Researcher: Which surface of the target does this binder cover? The target is limonene-1,2-epoxide hydrolase from an unclassified Novosphingobium, and the design is a 69-residue minibinder.

Target sequence: MSNAELVRTFLERWDHSDIAGAFALMSTDIVYKNTGYPDAVGHEAVRNTLARLIDGTTPMTSVIHAVAENTDGIVMTERTDTLHHPNGAISFPVMGAFDVSNGLISGWRDYFDASIFKAG

Starting binder: NSEAEKKQAQKELALASLRNNRDVLKEQRGPGGKASKEQVDAMQDYYDSKLARFEELFGKEDLEDFLKE

The two are predicted to dock like this:
């Protein structure tokens, strides 16, 4: 499985609300960098950061427009993510970069216009 | 991952989210809160919607346990 295929699988698990399966693809020392939040290290910190954007009662889904893997094995994704909030879905473009180590995602960096969350 | 493990992971993320919303509401209603009444009312409405969906997915006992925290 290529690093790009691993990242596609990771995003697909979120699409299907397979939270446990998504976390199983993250290394225990993962560094999650999400625009507008302090860096999260490890599964508990990732969960706490994600809980500010999504919850387990409403899924996050991704439409992948492009995927590239560079010569260092970094995977880059152009996506549109949707947060399926009870009050109304919010869609926004995301550029992502992923590090992979030992078959697990060890870095997850999402870049997007964070001003979409000011109206909350 | 068994179906029970998947549901437990979903519940843990949902609880983390509910705790965040509850803490934000408490902060904004307390000393030093800066949100307008309209913003706080919207935060409460969103939180109530999430509580309702949580009960739908995980049941009344789990919701009552959360509310007792």
């Amino acid at each position: 499985m290529s690093n790009a295929e691993l990242v596609r699988t990771f995003l697909e698990r979120w699409d299907h609300s397979d939270i446990a399966g998504a976390f199983a693809l993250m290394s225990t020392d993962i560094v999650y960098k999400n625009t507008g939040y302090p860096d999260a290290v490890g599964h508990e910190a990732v969960r706490n950061t994600l809980a500010r954007l999504i919850d387990g009662t409403t899924p996050m889904t991704s439409v992948i427009h492009a995927v590239a893997e560079n010569t260092d094995g970094i995977v880059m994704t152009e996506r549109t993510d949707t947060l399926h909030h009870p009050n109304g879905a919010i869609s926004f473009p995301v550029m992502g970069a992923f590090d992979v180590s030992n078959g697990l995602i060890s870095g997850w960096r999402d870049y997007f216009d964070a001003s979409i969350f000011k109206a909350g | 991952n068994s179906e029970a493990e998947k549901k437990q992971a979903q519940k843990e993320l949902a609880l983390a989210s509910l705790r965040n919303n509850r803490d934000v509401l408490k902060e904004q209603r307390g000393p030093g809160g800066k949100a307008s009444k309209e913003q706080v009312d919207a935060m409460q409405d969103y939180y109530d919607s999430k509580l309702a969906r949580f009960e739908e997915l995980f049941g009344k006992e789990d919701l009552e346990d959360f509310l007792k925290e």

Modeller: It covers two helical stretches of the target, around Ile19 and Ala20 and from Arg47 to Arg52, along with the loop from Ile54 to Thr57. The binder's first helix lies across this patch, while its second reaches target Asp55, Thr57 and His85 to Asn87. Every effect comes from comparing modelled interfaces, so structures and outcomes alike are computed, not measured.

Researcher: Take the starting binder as the working design. What does Ala9Tyr do in the first helix?

Modeller: The predicted effect is negative. Binder Ala9 rests against target Ile19 and Ala20, and with tyrosine there the binder cannot be placed reliably. A phenol ring probably needs more room than this spot offers.

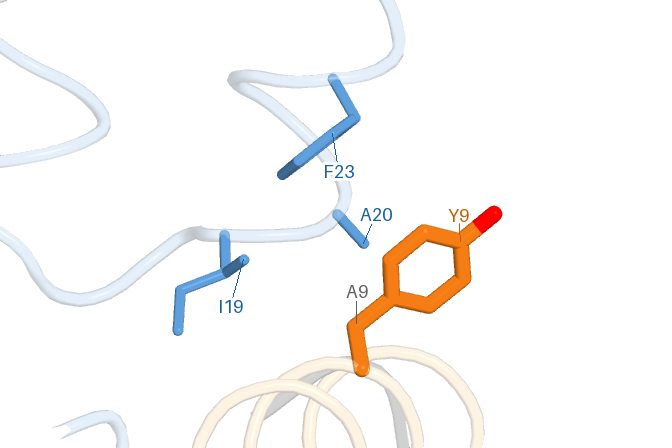
Ala9Tyr with the old side chain in gray, the new one in orange, and target Ile19, Ala20 and Phe23 in blue. Each close-up shows one of several predicted models, with close polar atoms joined by dashes; the text counts only contacts that most of the models share.

Researcher: What about Lys6Arg + Ala16Gly, in the same helix?

Modeller: That pair has a negative predicted effect. Binder Lys6 meets target Asp18, while binder Ala16 only grazes target Asn48 and Ala51. The variant's position is too uncertain to give new contacts. Arginine keeps the charge and glycine tends to loosen helices, but either change could be responsible.

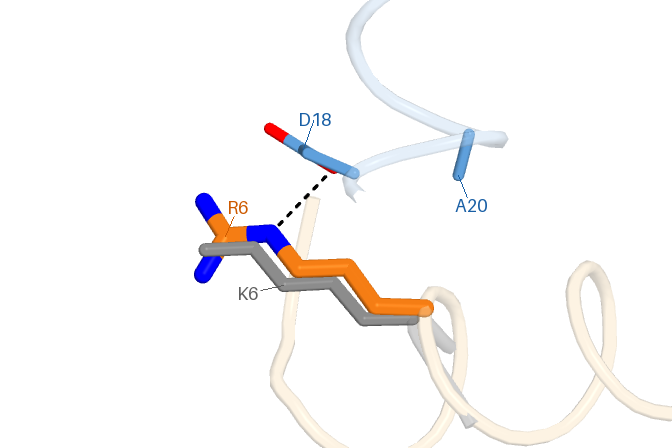
Lys6Arg beside target Asp18 and Ala20.

Researcher: How does Ser49Lys + Phe58Gln fare in the second helix?

Modeller: The predicted effect is strongly negative, and no dependable arrangement emerges. Binder Ser49 and Phe58 merely brush target Pro86 and Thr57, respectively, so the contacts explain little. Losing the phenylalanine might disturb the binder's own packing, though the two changes cannot be separated.

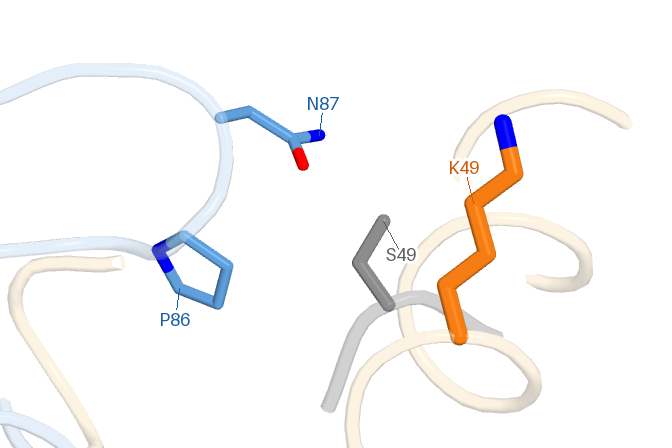
Ser49Lys near target Pro86 and Asn87, with the variant overlaid on the earlier design's pose.

Researcher: And Ser17Met alone, back in the first helix?

Modeller: Its predicted effect is large and negative. Binder Ser17 hydrogen-bonds to the backbone of target Ala51 and also touches target Asp55. Methionine is longer and has no hydroxyl, and the binder's placement becomes doubtful. This suggests a close fit that suits a small polar group.

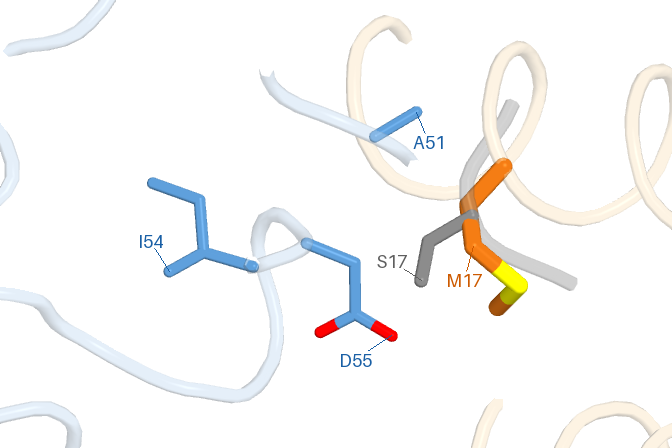
Ser17Met among target Ala51, Ile54 and Asp55.

Researcher: What happens with Ala14Gln + Leu57Ile, one in each of those helices?

Modeller: Together they have a strongly negative predicted effect. Binder Ala14 lies against target Gly56, and binder Leu57 against target Thr57, but the variant gives no trustworthy contacts to compare. A polar amide or a differently branched side chain may sit poorly against this loop.

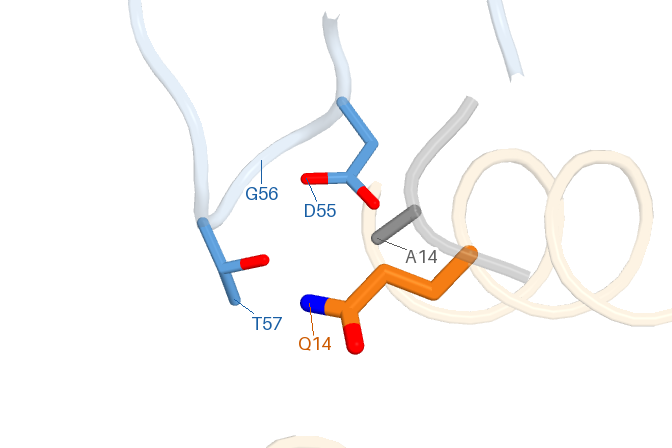
Ala14Gln next to target Asp55, Gly56 and Thr57.

Researcher: Leu13Val keeps a first-helix position hydrophobic. How does it do?

Modeller: The predicted effect is sharply negative. Binder Leu13 reaches in among target Ile19, Arg47, Leu50, Ala51, Ile54 and Gly56, a largely nonpolar hollow. With valine the complex is poorly defined. Valine is shorter and less comfortable in a helix, so it probably cannot fill that space as leucine does.

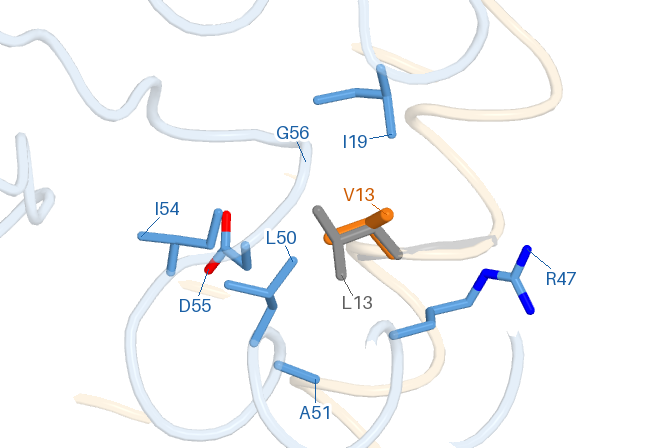
Leu13Val overlaid on the earlier design's pose, with target residues including Ile19, Leu50, Ala51 and Ile54.

Researcher: What does Lys6Arg + Ala16Lys give?

Modeller: A large negative effect is predicted. The binder has no clear position, so the fate of its contact with target Asp18 is unknown. A long, charged lysine might crowd target Asn48 and Ala51, which alanine only skims. However, Lys6Arg never appears alone, so its share is unresolved.

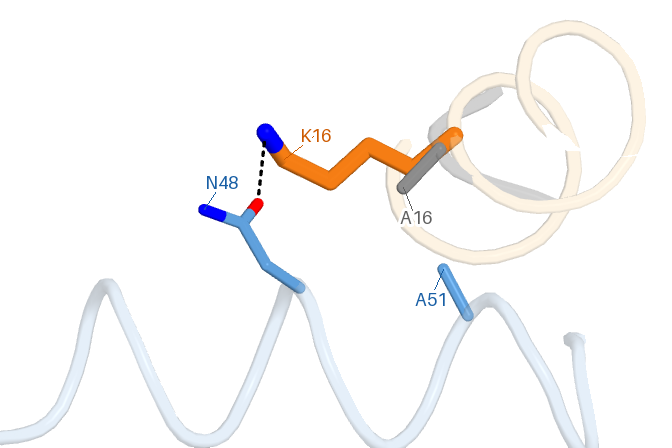
Ala16Lys facing target Asn48 and Ala51.

Researcher: And Ala16Lys + Tyr46Phe?

Modeller: Here too the predicted effect is strongly negative, with the docking left uncertain. Binder Tyr46, in the second helix, hydrogen-bonds to target His85 and touches target Asn87. Phenylalanine lacks the hydroxyl for such a bond, but the lysine beside target Asn48 and Ala51 could equally be the cause.

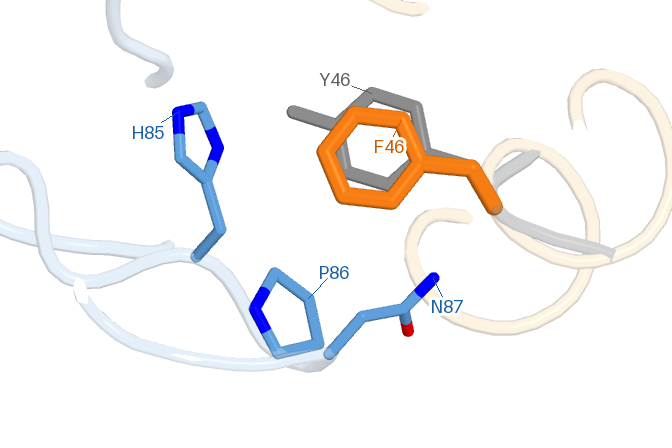
Tyr46Phe overlaid on the earlier design's pose, by target His85, Pro86 and Asn87.

Researcher: How about Asn20Tyr + Asp62Ala, in the first and third helices?

Modeller: The predicted effect is strongly positive, and both changes enter the working design. Binder Tyr20 leans on target Arg52 as the asparagine does, and a ring plausibly offers arginine's flat guanidinium group a broader surface. Binder position 62 has no lasting target contact before or after, although an indirect contribution remains possible.

Elsewhere, binder Glu12 gains a salt bridge with target Arg47, and binder Ser17 a hydrogen bond to target Asp55. Binder Leu13 loses touch with target Gly56, as does binder Lys50 with target Asp55.

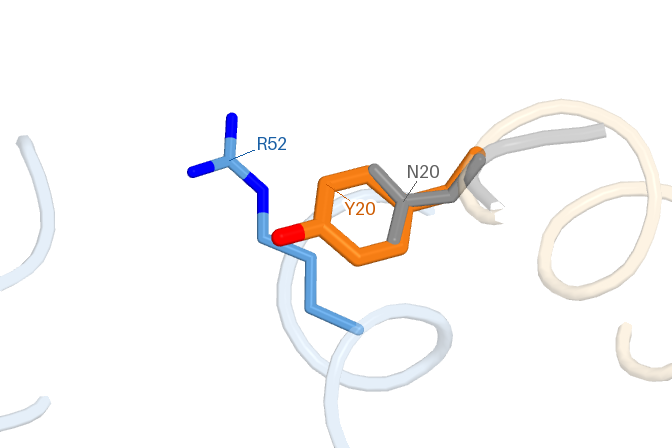
Asn20Tyr alongside target Arg52.

Researcher: On that new working design, what does Ser17Thr do?

Modeller: It has a strongly negative predicted effect. The serine hydrogen-bonds to target Asp55 and the backbone of target Ala51, whereas threonine bonds to the backbone of target Ile54 instead. Binder Leu13 also leaves target Leu50. Keeping a hydroxyl is apparently not enough, perhaps because the extra methyl shifts the fit.

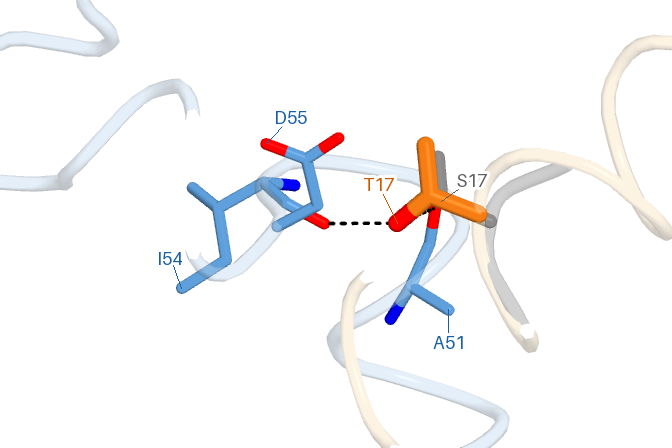
Ser17Thr with target Ala51, Ile54 and Asp55.

Researcher: What comes of Gln10Asn + Tyr20Ile, both in the first helix?

Modeller: The predicted effect is negative. At binder position 10, both amides hydrogen-bond to the backbone of the target's own Ser17, and asparagine adds contact with target Ile19. Binder Ile20 keeps target Arg52 and adds target Ala51. Those gains do not explain the result. Losing the ring may matter, as may shortening the amide side chain.

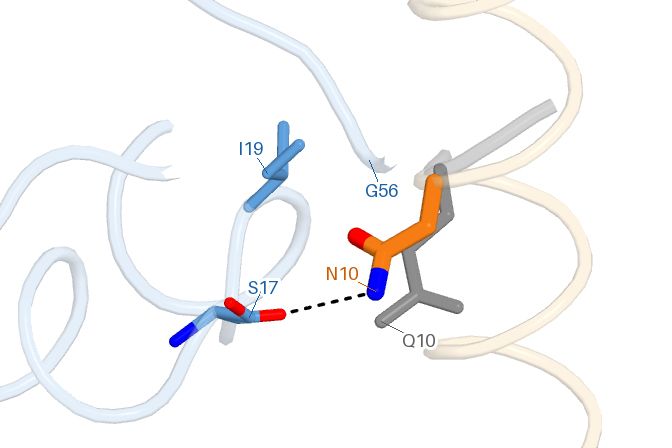
Gln10Asn near target Ser17, Ile19 and Gly56.

Researcher: And Ala14Phe by itself?

Modeller: A large positive effect is predicted, so it joins the working design. Alanine hardly reaches target Asp55, while phenylalanine lies against both Asp55 and Thr57. The ring probably helps by covering the loop, since even polar residues offer carbon surfaces to rest on.

The neighbours adjust too. Binder Gln10 gains a hydrogen bond to the backbone of target Gly56, and binder Leu13 trades target Leu50 for Gly56. Binder Ser17 gives up its hydrogen bond and packing with target Ala51.

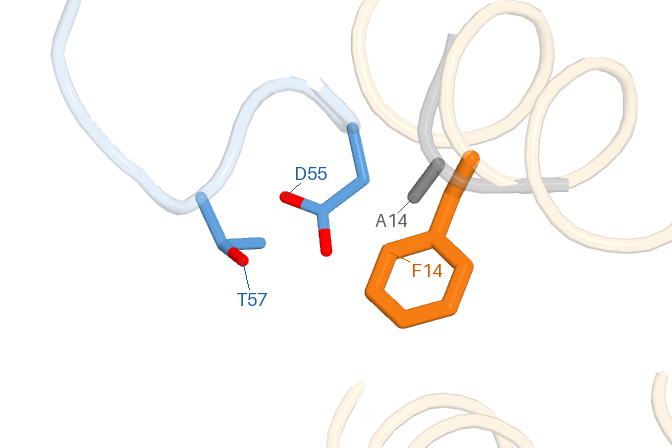
Ala14Phe beside target Asp55 and Thr57.

Researcher: From there, what does Gln10Trp + Ala16Val do?

Modeller: Its predicted effect is heavily negative, and the binder's location becomes unclear. Binder Gln10 bonds to the target's Gly56 backbone and touches its Thr57, an arrangement bulky tryptophan may not reproduce. Valine adds branching where binder Ala16 lightly meets target Arg47, Asn48 and Ala51. Either could spoil the fit.

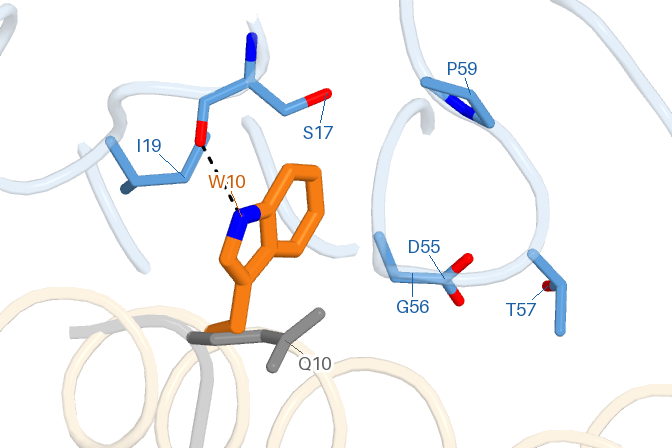
Gln10Trp amid target residues including Ser17, Ile19, Gly56 and Thr57.

Researcher: Tyr20Phe removes just a hydroxyl. What is the outcome?

Modeller: The predicted effect is roughly neutral, and the working design keeps tyrosine. Both rings rest against target Arg52, which suggests the hydroxyl contributes little.

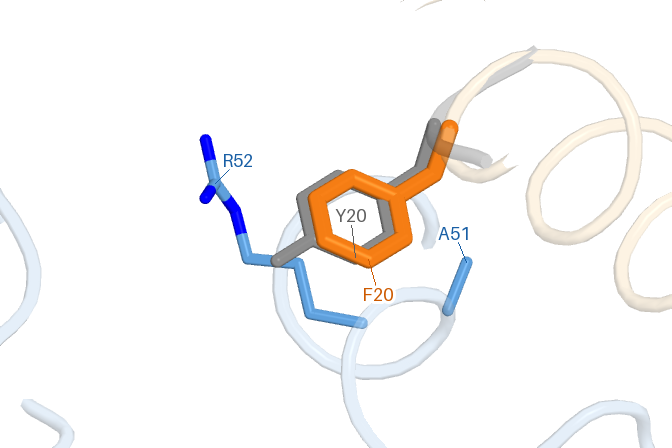
Tyr20Phe next to target Ala51 and Arg52.

Researcher: What about Ala9Leu + Glu12Gln?

Modeller: For this pair the predicted effect is strongly negative. Binder Leu9 keeps alanine's contact with target Ala20 but loses target Ile19. Binder Gln12 still touches target Arg47 but, being uncharged, forms no salt bridge. Added bulk and lost charge are both plausible causes.

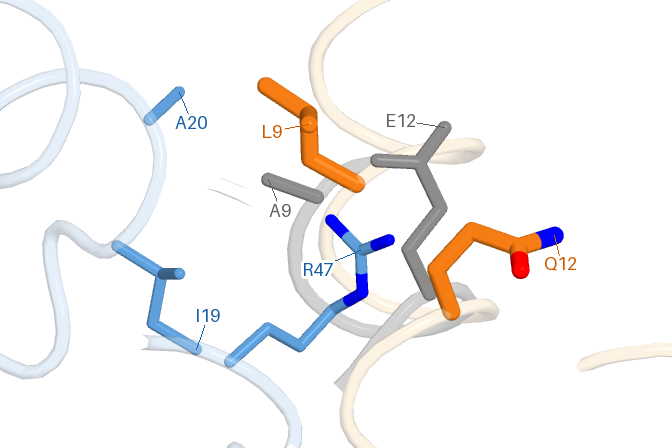
Ala9Leu + Glu12Gln with target Ile19, Ala20 and Arg47.

Researcher: How does Tyr20Ala compare with the working design?

Modeller: A negative effect is predicted. Unlike tyrosine, alanine makes no sustained contact with target Arg52, and binder Asn1 also parts from target Ala20. Taken with the phenylalanine variant, this points to the ring as the useful part.

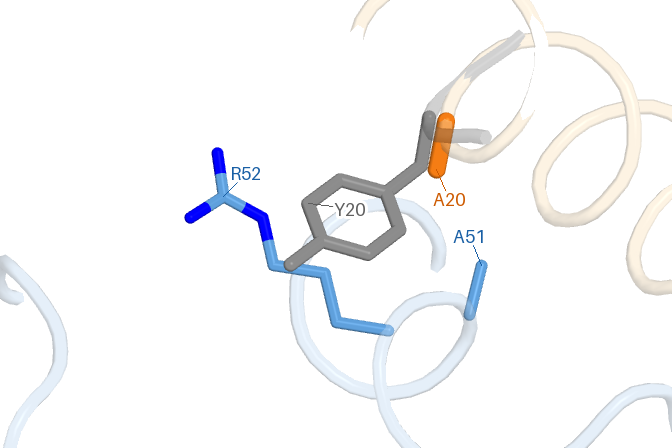
Tyr20Ala opposite target Ala51 and Arg52.

Researcher: And Leu13Lys + Ser17Asn?

Modeller: The predicted effect is large and negative. In the working design, binder Leu13 nestles among target Ile19, Ala51, Ile54, Asp55 and Gly56, and binder Ser17 touches target Asp55. The variant yields no convincing complex. Lysine would bring a charge into mostly nonpolar surroundings, and asparagine may be too big for serine's place, but neither change is isolated.

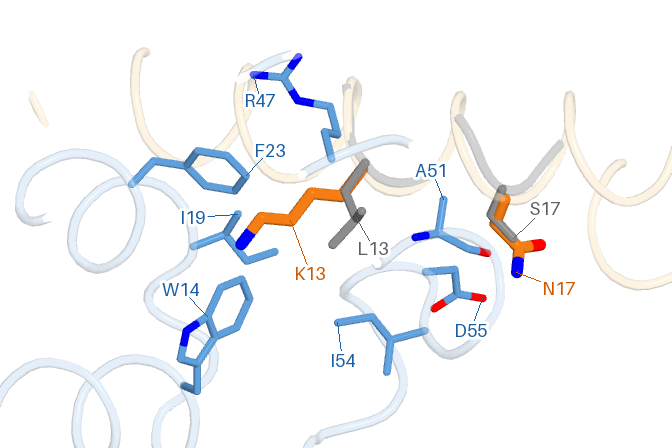
Leu13Lys + Ser17Asn overlaid on the earlier design's pose, with target residues including Ile19, Ala51, Ile54 and Asp55.

Researcher: Which design comes out best overall?

Modeller: The one carrying Ala14Phe + Asn20Tyr + Asp62Ala. Relative to the start, the predicted effect is strongly positive, and its interface is modelled with confidence.

Final binder: NSEAEKKQAQKELFLASLRYNRDVLKEQRGPGGKASKEQVDAMQDYYDSKLARFEELFGKEALEDFLKE

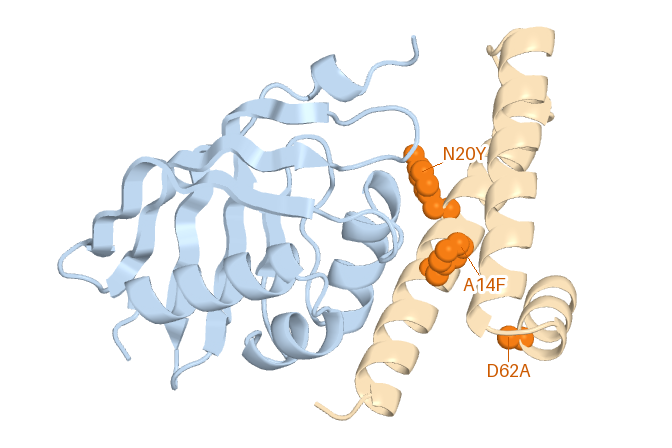
The whole final complex, with the target in pale blue, the binder in pale orange, and side chains that differ from the start as orange spheres.

Researcher: So what does this target want from a binder?

Modeller: The predictions favor an interface carried mainly by the binder's first helix. They favor leucine at position 13, between target Ile19, Ala51 and Ile54, phenylalanine at 14 over target Asp55 and Thr57, and tyrosine or phenylalanine at 20 against target Arg52. Beside these large side chains they favor small ones: alanine at 9, facing target Ile19 and Ala20, and serine at 17, next to target Asp55.

Binder Glu12, paired with target Arg47, and binder Gln10, bonded to the target's Gly56 backbone, look worth keeping, though that evidence comes from combined changes. The second helix also meets the target loop, with binder Lys50 forming a salt bridge to Asp55, and binder Arg53 and Leu57 contacting Thr57.

On the binder, the predictions argue against bulk at 9, a shorter side chain at 13, even modest enlargement at 17, and losing the ring at 20. More tentatively, they discourage a charge at 13 and replacing the alanine at 16.